The site on large ribosomal subunit protein eL31 from Thermocladium poses a mixed chemical problem. An exposed strand offers greasy side chains alongside backbone groups that can form hydrogen bonds, while arginines and lysines surround it with positive charge. A binder has to suit all of these at once.

Target sequence: MSEQQEKKTVNEITMNVNLRRTREVSRTKRTPYAIRMLKSLASRHLHVDADKVGISQSLNEAVWSRGIQKPPRKIKVKLIKYEDGSALIDLAAEQ

Starting design, an 82-residue helical minibinder: SKKEIIKYLEKLRDEAFNVFIDKGIKNSDKIIRIKEIMEKGEKVIKKVEDDPEYKDQVDEFYDFKEDILDTAEEKLRKELNQ

A model of the two together, with the target as the first chain:
């Protein structure tokens, strides 16, 4: 059995996430805080360890697109849980 | 106790999330049920809303409510727009 073959999805949740609380932290920490919020949310909803939650490249680009001080106020994401207990947060389509 | 309040709020969020992800519940019914569950938590939150020890939990409760209702209402609007 090849551990590098592919990861199978066991759960997938699409939802809007409000990131407005990033404004409560200093401007230079807002985007890192947004990433931490997203990982914490996925950890809670998928029942996975936050250390095992990854961020897709497209989501990372969306969150950082306007720099460290201006994460988006709201973002639509897909929370994906894999068989091995790891998870990925991906950017969801607008529609 | 206040710690029991936090545990209760967490249970209510889990209950509402289970409604949110249940594919067998119509979107209009999801919204009604989620609002009812979250109202129970809001009654309890009024007891601790000014206590800074619980600020994060209170904020997370309201953010959670907004996120799942915003998503559920969006799905309902798309369904009605056909």
């Amino acid at each position: 059995m090849s551990e590098q073959q592919e990861k199978k999805t066991v759960n997938e949740i699409t939802m809007n996430v409000n990131l407005r609380r990033t404004r409560e932290v200093s401007r230079t920490k807002r985007t890192p805080y947004a990433i931490r919020m997203l990982k914490s949310l996925a950890s809670r909803h998928l029942h996975v360890d936050a250390d095992k939650v990854g961020i897709s490249q497209s989501l990372n680009e969306a969150v950082w697109s306007r720099g460290i001080q201006k994460p988006p106020r709201k973002i639509k994401v897909k929370l994906i849980k894999y068989e091995d207990g790891s998870a990925l947060i991906d950017l969801a389509a607008e529609q | 106790s206040k710690k029991e309040i936090i545990k209760y709020l967490e249970k209510l969020r889990d209950e509402a999330f289970n409604v949110f992800i249940d594919k067998g519940i119509k979107n209009s019914d999801k919204i009604i049920r989620i609002k009812e569950i979250m109202e129970k938590g809001e009654k309890v939150i009024k007891k601790v809303e000014d206590d800074p020890e619980y600020k994060d939990q209170v904020d997370e409760f309201y953010d959670f409510k907004e996120d799942i209702l915003d998503t559920a209402e969006e799905k309902l609007r798309k369904e009605l727009n056909q």

Nothing here is measured in a lab: the structures and the outcomes are all computed predictions. Each variant is built on, and compared with, the best design so far, called the reference.

## Variant 1

Q: Binder E66, in helix 3, rests against target N18 and forms a salt bridge with target R20. What does E66Y do?

A: It ranks far worse than the starting design, and no reliable binding arrangement is predicted. Tyrosine is bulky and neutral, so the likely costs are crowding and the lost charge pair with R20.

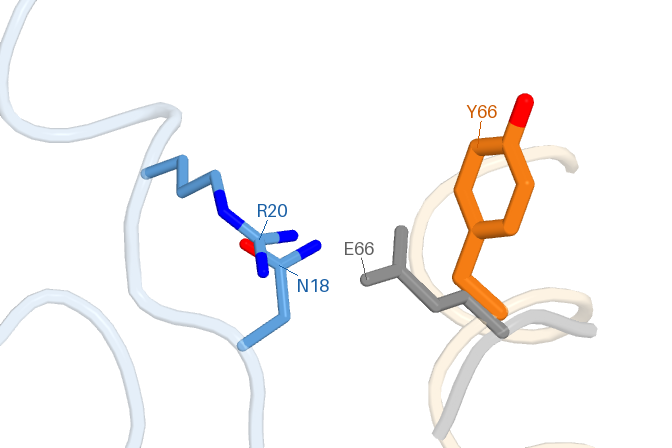
E66Y on the reference pose near target N18 and R20, with the old side chain gray, the new one orange and target residues blue. Here and below, any dashes link polar atoms that lie close in one sampled model; the text follows the consensus of the predictions, so the two can differ.

## Variant 2

Q: Binder F20, in helix 1, lies against M15 on the target strand. How does F20Y fare?

A: The predicted loss is large, leaving the binder's placement uncertain. The only addition is a hydroxyl, which may lack room or a hydrogen-bond partner in this greasy spot.

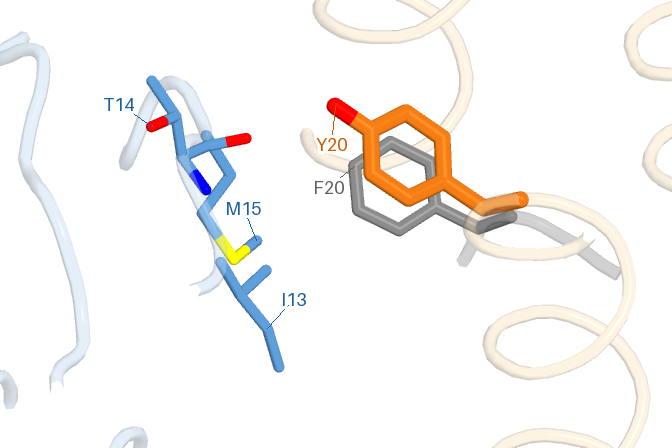
F20Y on the reference pose, with target I13, T14 and M15.

## Variant 3

Q: Binder D14, in helix 1, pairs with the positive charge of target R44. What follows from D14P?

A: The variant scores far below the reference and has no dependable pose. Proline removes the charge and tends to disrupt helices, and either effect could be responsible.

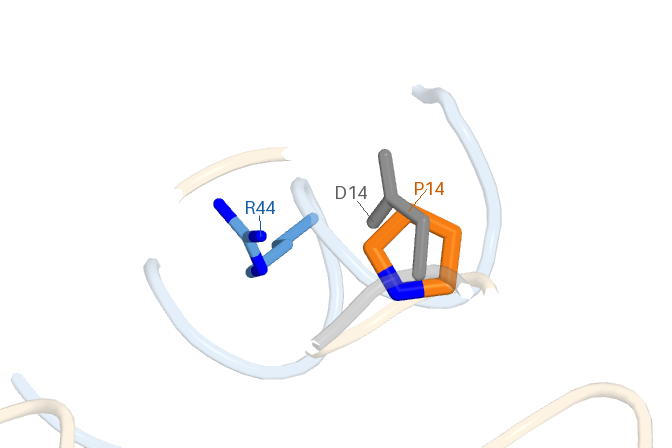
D14P on the reference pose, with target R44.

## Variant 4

Q: Binder F20 touches target M15, and binder F64 touches target H45. Binder D63 hydrogen-bonds to target N18 and lies against target R21 in a salt bridge. What happens with F20M, D63N and F64Y together?

A: They rank much lower, with no trustworthy model of the complex. Losing a ring at 20, losing a charge at 63 and adding a hydroxyl at 64 are all possible causes that cannot be separated here.

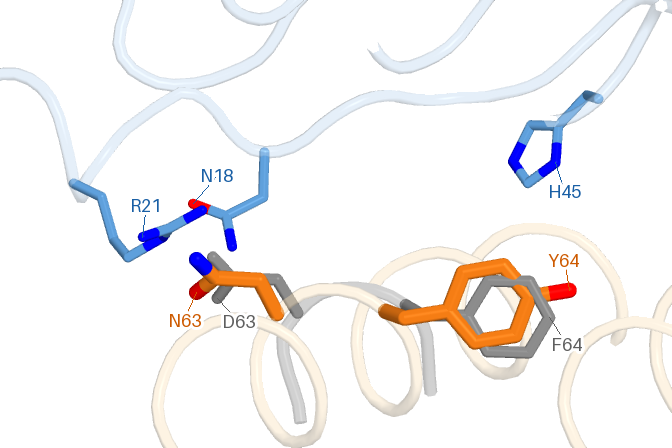
D63N and F64Y on the reference pose, with target N18, R21 and H45.

## Variant 5

Q: Binder D56, in helix 3, only grazes target R21. What is the effect of D56H?

A: It is a predicted gain and becomes the reference. H56 itself just brushes target Y33, but contacts shift elsewhere. Binder D59 gains a salt bridge with target R21, although binder K55 also nears that like charge. At target R44, binder R13 now rests against the side chain, while binder E10 loses a backbone hydrogen bond and D14 its salt bridge. Removing one acid may free R21 to pair with another, but these mixed shifts do not fully explain the gain.

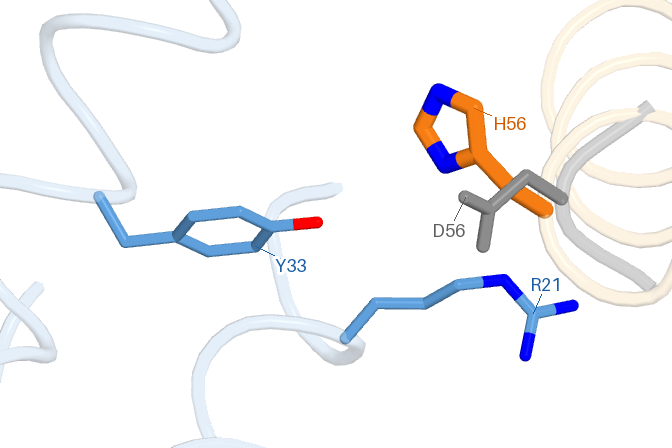
D56H, with target R21 and Y33.

## Variant 6

Q: Binder R13 lies against target R44 despite their shared charge. Binder F17 contacts target I13 and H45, and binder F64 also meets H45. How do R13M, F17L and F64Q fare together?

A: The result is a large predicted loss, with no clear docking position. Removing both aromatic rings beside H45 is a plausible cause, though no single change can be blamed.

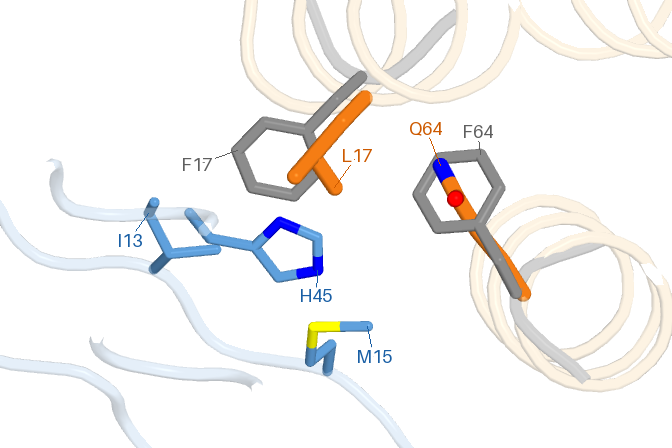
F17L and F64Q on the reference pose, with target I13, M15 and H45.

## Variant 7

Q: Binder R13 sits against target R44. Binder D63 and E66 form salt bridges with target R21 and R20 respectively, and E66 also hydrogen-bonds to target N18. What comes of R13H, D63E and E66D?

A: This combination ranks far lower and yields no convincing complex. Both acids keep their charge but change length, so their reach may matter, although the histidine could also be at fault.

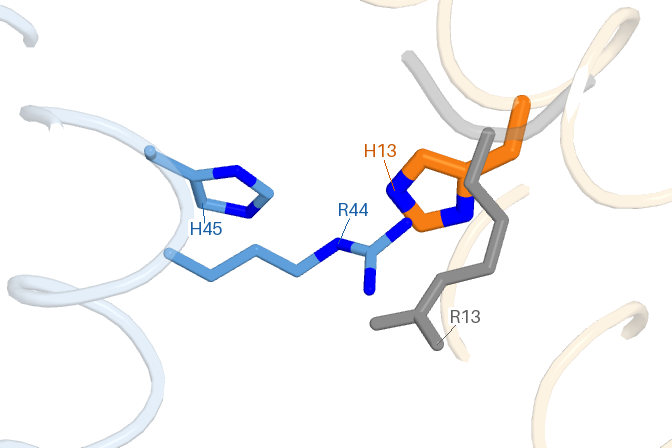
R13H, with target R44 and H45.

## Variant 8

Q: Binder E10, in helix 1, has no lasting contact with the target in the reference. What does E10Q do?

A: It ranks worse. Q10 hydrogen-bonds to target R44 and lies against it, but binder R13 no longer rests there. Binder D59 loses its salt bridge with target R21, and binder K55 is no longer close to R21. The new hydrogen bond apparently fails to pay for the rearrangement.

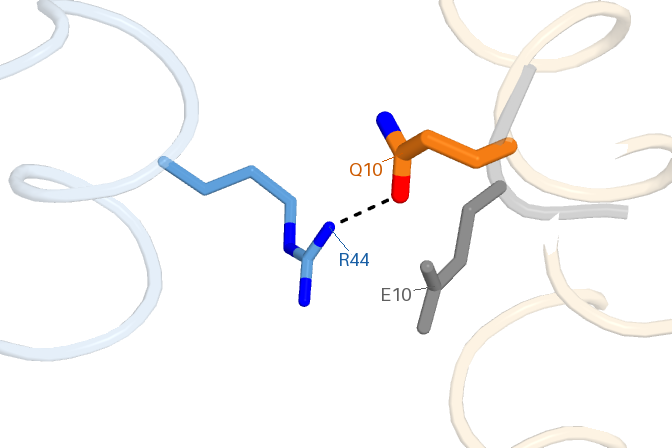
E10Q, with target R44.

## Variant 9

Q: Binder R13 lies against target R44, and binder F20 now just skims target I13, T14 and M15. Binder D67 sits on target N16 and V17 and hydrogen-bonds to the backbone of N18. What is the outcome of R13Y, F20Y and D67W?

A: The variant scores well below the reference, a large loss with no settled pose. F20Y was already costly alone in the starting design, and tryptophan may be too big to sit against the strand at 67. Their shares of the loss are unknown.

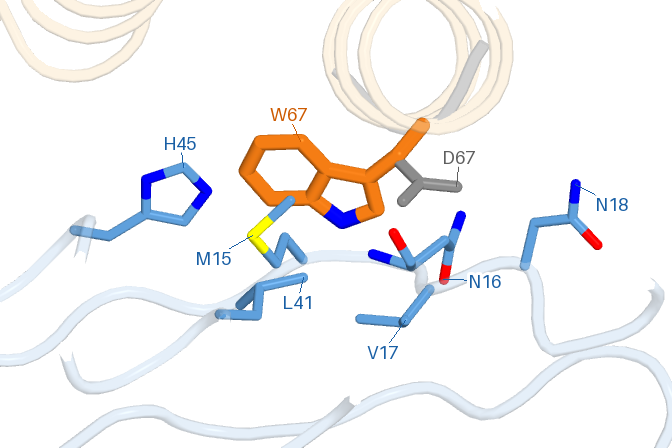
D67W on the reference pose, with target M15 through N18, L41 and H45.

## Variant 10

Q: Binder F64, in helix 3, presses against target H45. How does F64L compare?

A: It ranks far worse, and its placement on the target is unreliable. Leucine is still hydrophobic but smaller and not flat, so with these neighbors it may fill the space beside H45 less well.

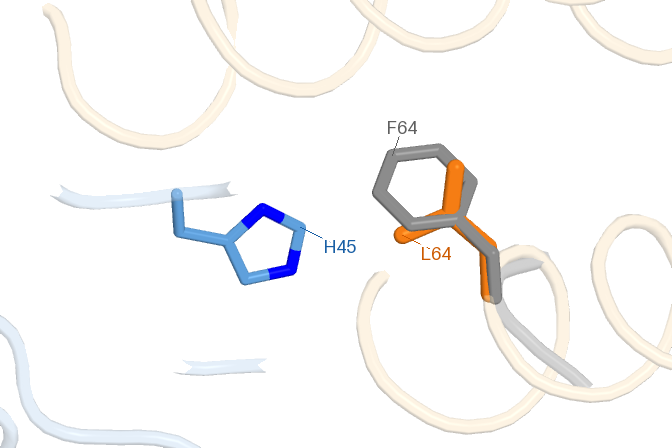
F64L on the reference pose, with target H45.

## Variant 11

Q: Binder F20 lightly touches the target strand from I13 to M15, and binder F64 meets target H45. Binder D59 lies against target R21 in a salt bridge, close to the like-charged target E24. What do F20Q, D59K and F64I do?

A: They bring a large predicted loss, and no credible pose emerges. Lysine could suit E24 but would repel R21, and two rings disappear as well, so the cause stays open.

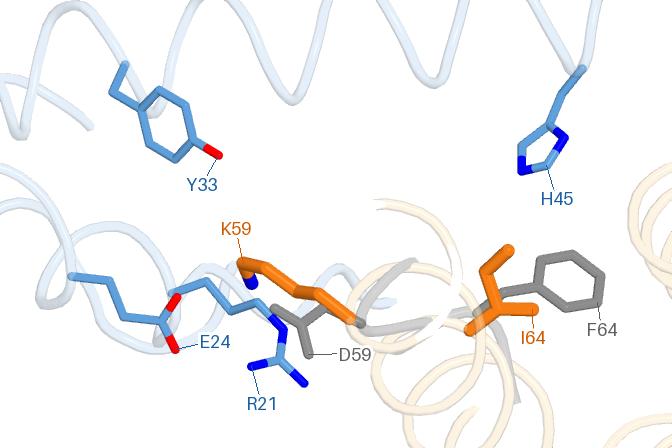
D59K and F64I on the reference pose, with target R21, E24, Y33 and H45.

## Variant 12

Q: Binder E10 has no stable target contact, and binder F64 rests on target H45. Binder D67 lies on target N16 and V17 and hydrogen-bonds to the N18 backbone. How do E10Q, F64L and D67N fare together?

A: The trio ranks higher, and all three changes are carried forward. N67 keeps the contacts of D67 and adds target M15. Q10 has no regular partner, L64 only brushes H45, and binder R13 stops resting on target R44.

E10Q and F64L each lost ground alone on the same reference, which points toward D67N. A neutral amide may be easier to bury against the strand than an acid. D67N is not tested alone, however, so the gain belongs to the combination.

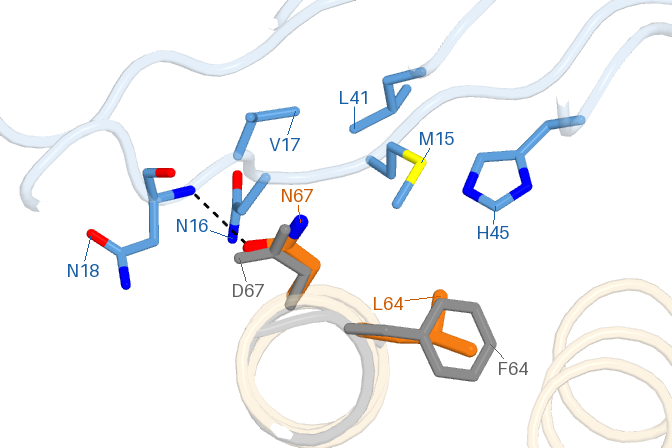
D67N and F64L, with target M15 through N18, L41 and H45.

## Variant 13

Q: Binder I21, in helix 1, makes a hydrophobic contact with target I13. What happens with I21M?

A: It scores far below the new reference, without a well-defined complex. Methionine is greasy too, but its long, flexible chain probably cannot reproduce the fit of compact, branched isoleucine.

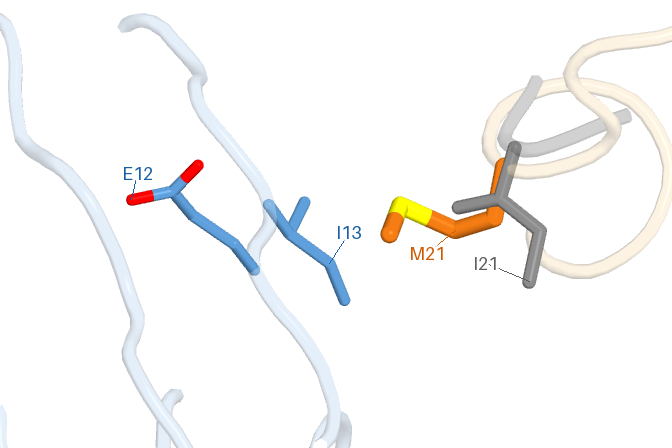
I21M on the reference pose, with target E12 and I13.

## Variant 14

Q: Binder F17, in helix 1, touches both target I13 and H45. What is the effect of F17Y?

A: The ranking falls steeply, and the binder has no assured position. As at binder position 20, the added hydroxyl may be too bulky or too polar for a snug hydrophobic contact.

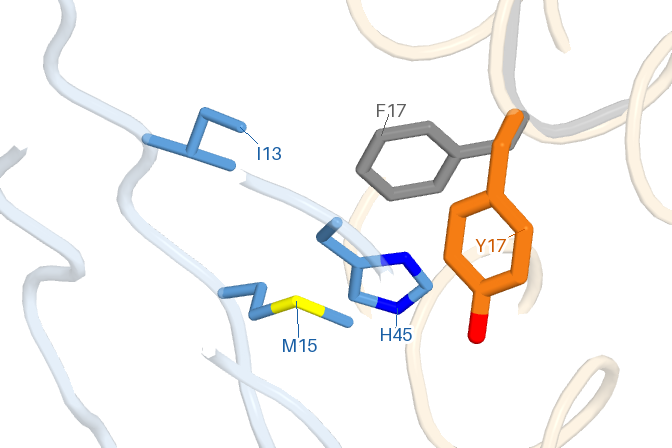
F17Y on the reference pose, with target I13, M15 and H45.

## Variant 15

Q: Binder R13 is near the like-charged target R44, and binder E49, in a loop, makes no consistent target contact. Binder N67 covers target M15, N16 and V17 and hydrogen-bonds to the N18 backbone. What follows from R13E, E49A and N67M?

A: This variant ranks lower. E13 forms a salt bridge with R44, binder L64 settles against target H45, and A49 stays clear of the target. M67 still touches N16 and V17 but loses M15 and the backbone hydrogen bond. That loss may outweigh the new contacts, though the changes are not separated here.

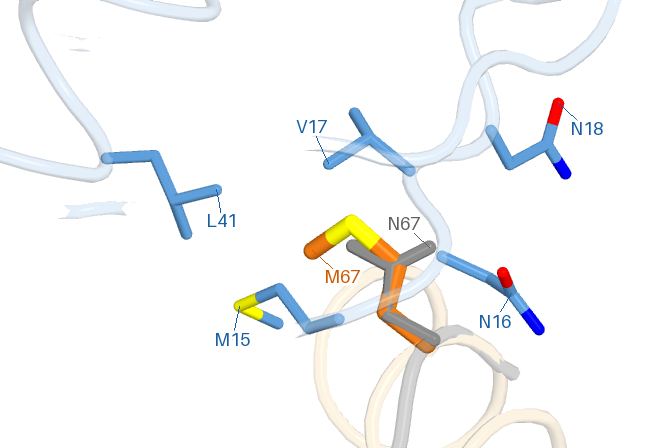
N67M, with target M15 through N18 and L41.

## Variant 16

Q: Binder K55 pairs with target E24. Binder T71 touches target M15 and hydrogen-bonds to the N16 backbone, while binder E74 hydrogen-bonds to N16 and pairs with target K76. How do K55S, T71Y and E74W fare?

A: They rank much worse, and the complex cannot be modelled with confidence. The changes remove the charges behind two salt bridges and put large rings where smaller polar groups met the strand. Any of these could contribute.

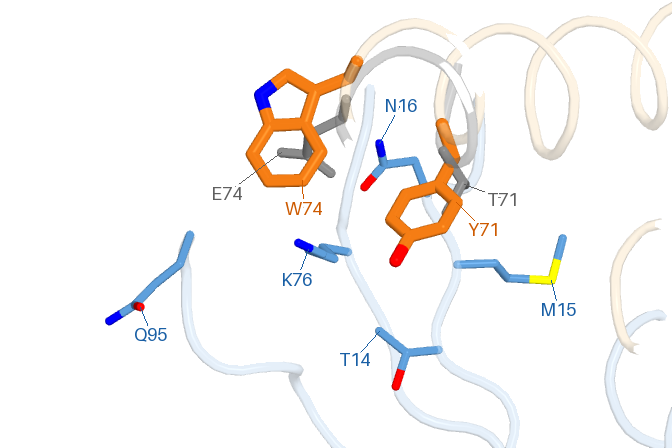
T71Y and E74W on the reference pose, with target T14, M15, N16, K76 and Q95.

## Variant 17

Q: Binder I68, in helix 3, makes only glancing contact with target M15. What does I68V do?

A: It causes a large predicted loss and leaves the pose in doubt. So light a contact does not explain this. The missing carbon may matter for the binder's own packing.

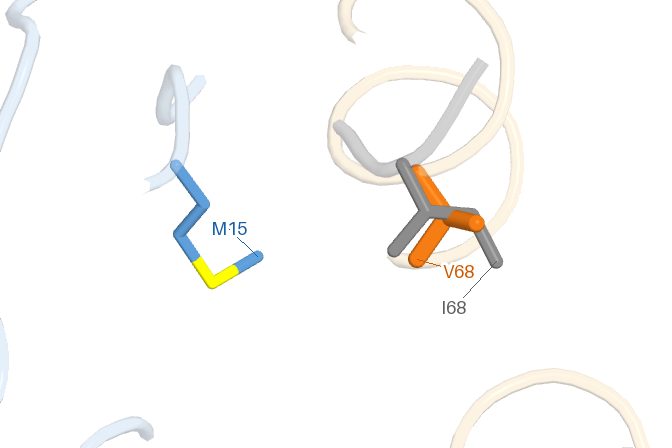
I68V on the reference pose, with target M15.

## Variant 18

Q: Binder R13, in helix 1, holds a positive charge close to target R44. How does R13E fare by itself?

A: It scores above the reference and is kept. E13 forms a salt bridge with R44, so the gain probably comes from turning repulsion into attraction. This also suggests that the loss in variant 15 came from N67M, E49A or both.

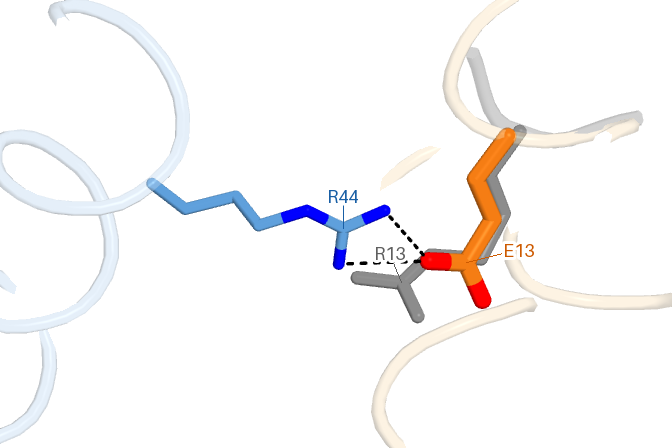
R13E, with target R44.

## The resulting design

Variant 18 is the best overall, carrying E10Q, R13E, D56H, F64L and D67N. It ranks far above the starting design, and its interface is predicted with confidence.

Final sequence: SKKEIIKYLQKLEDEAFNVFIDKGIKNSDKIIRIKEIMEKGEKVIKKVEDDPEYKHQVDEFYDLKENILDTAEEKLRKELNQ

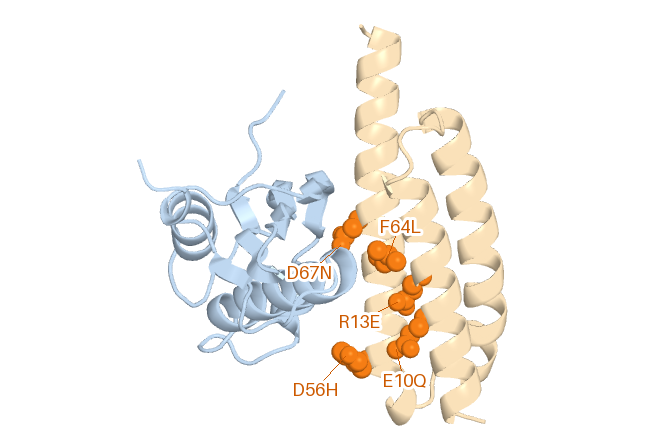
The whole final complex, with the target pale blue, the binder pale orange and side chains that differ from the start shown as orange spheres.

## What this target wants

The predictions favor a closely fitted hydrophobic patch on helix 1, where binder F17, F20 and I21 cover target I13, M15 and H45. They favor plain phenylalanine over tyrosine at 17 and 20, and isoleucine at both 21 and the nearby 68 in helix 3.

Along the target strand, the favored designs use small polar side chains: binder N67 and T71 hydrogen-bond to the backbone of target N18 and N16. Around them, acids meet the target's positive charges. Binder E13 and D14 pair with target R44, D59 and D63 with R21, E66 with R20, D70 with K74, and E74 with K76. Binder K55 answers target E24. Several of these pairs are never tested individually.

Acids are not favored everywhere, since histidine ranks above aspartate at binder position 56. Q10 and L64 succeed only alongside each other and N67. The predictions argue against arginine at 13 facing target R44, proline at 14 in helix 1, and bulky rings in place of the polar residues on helix 3.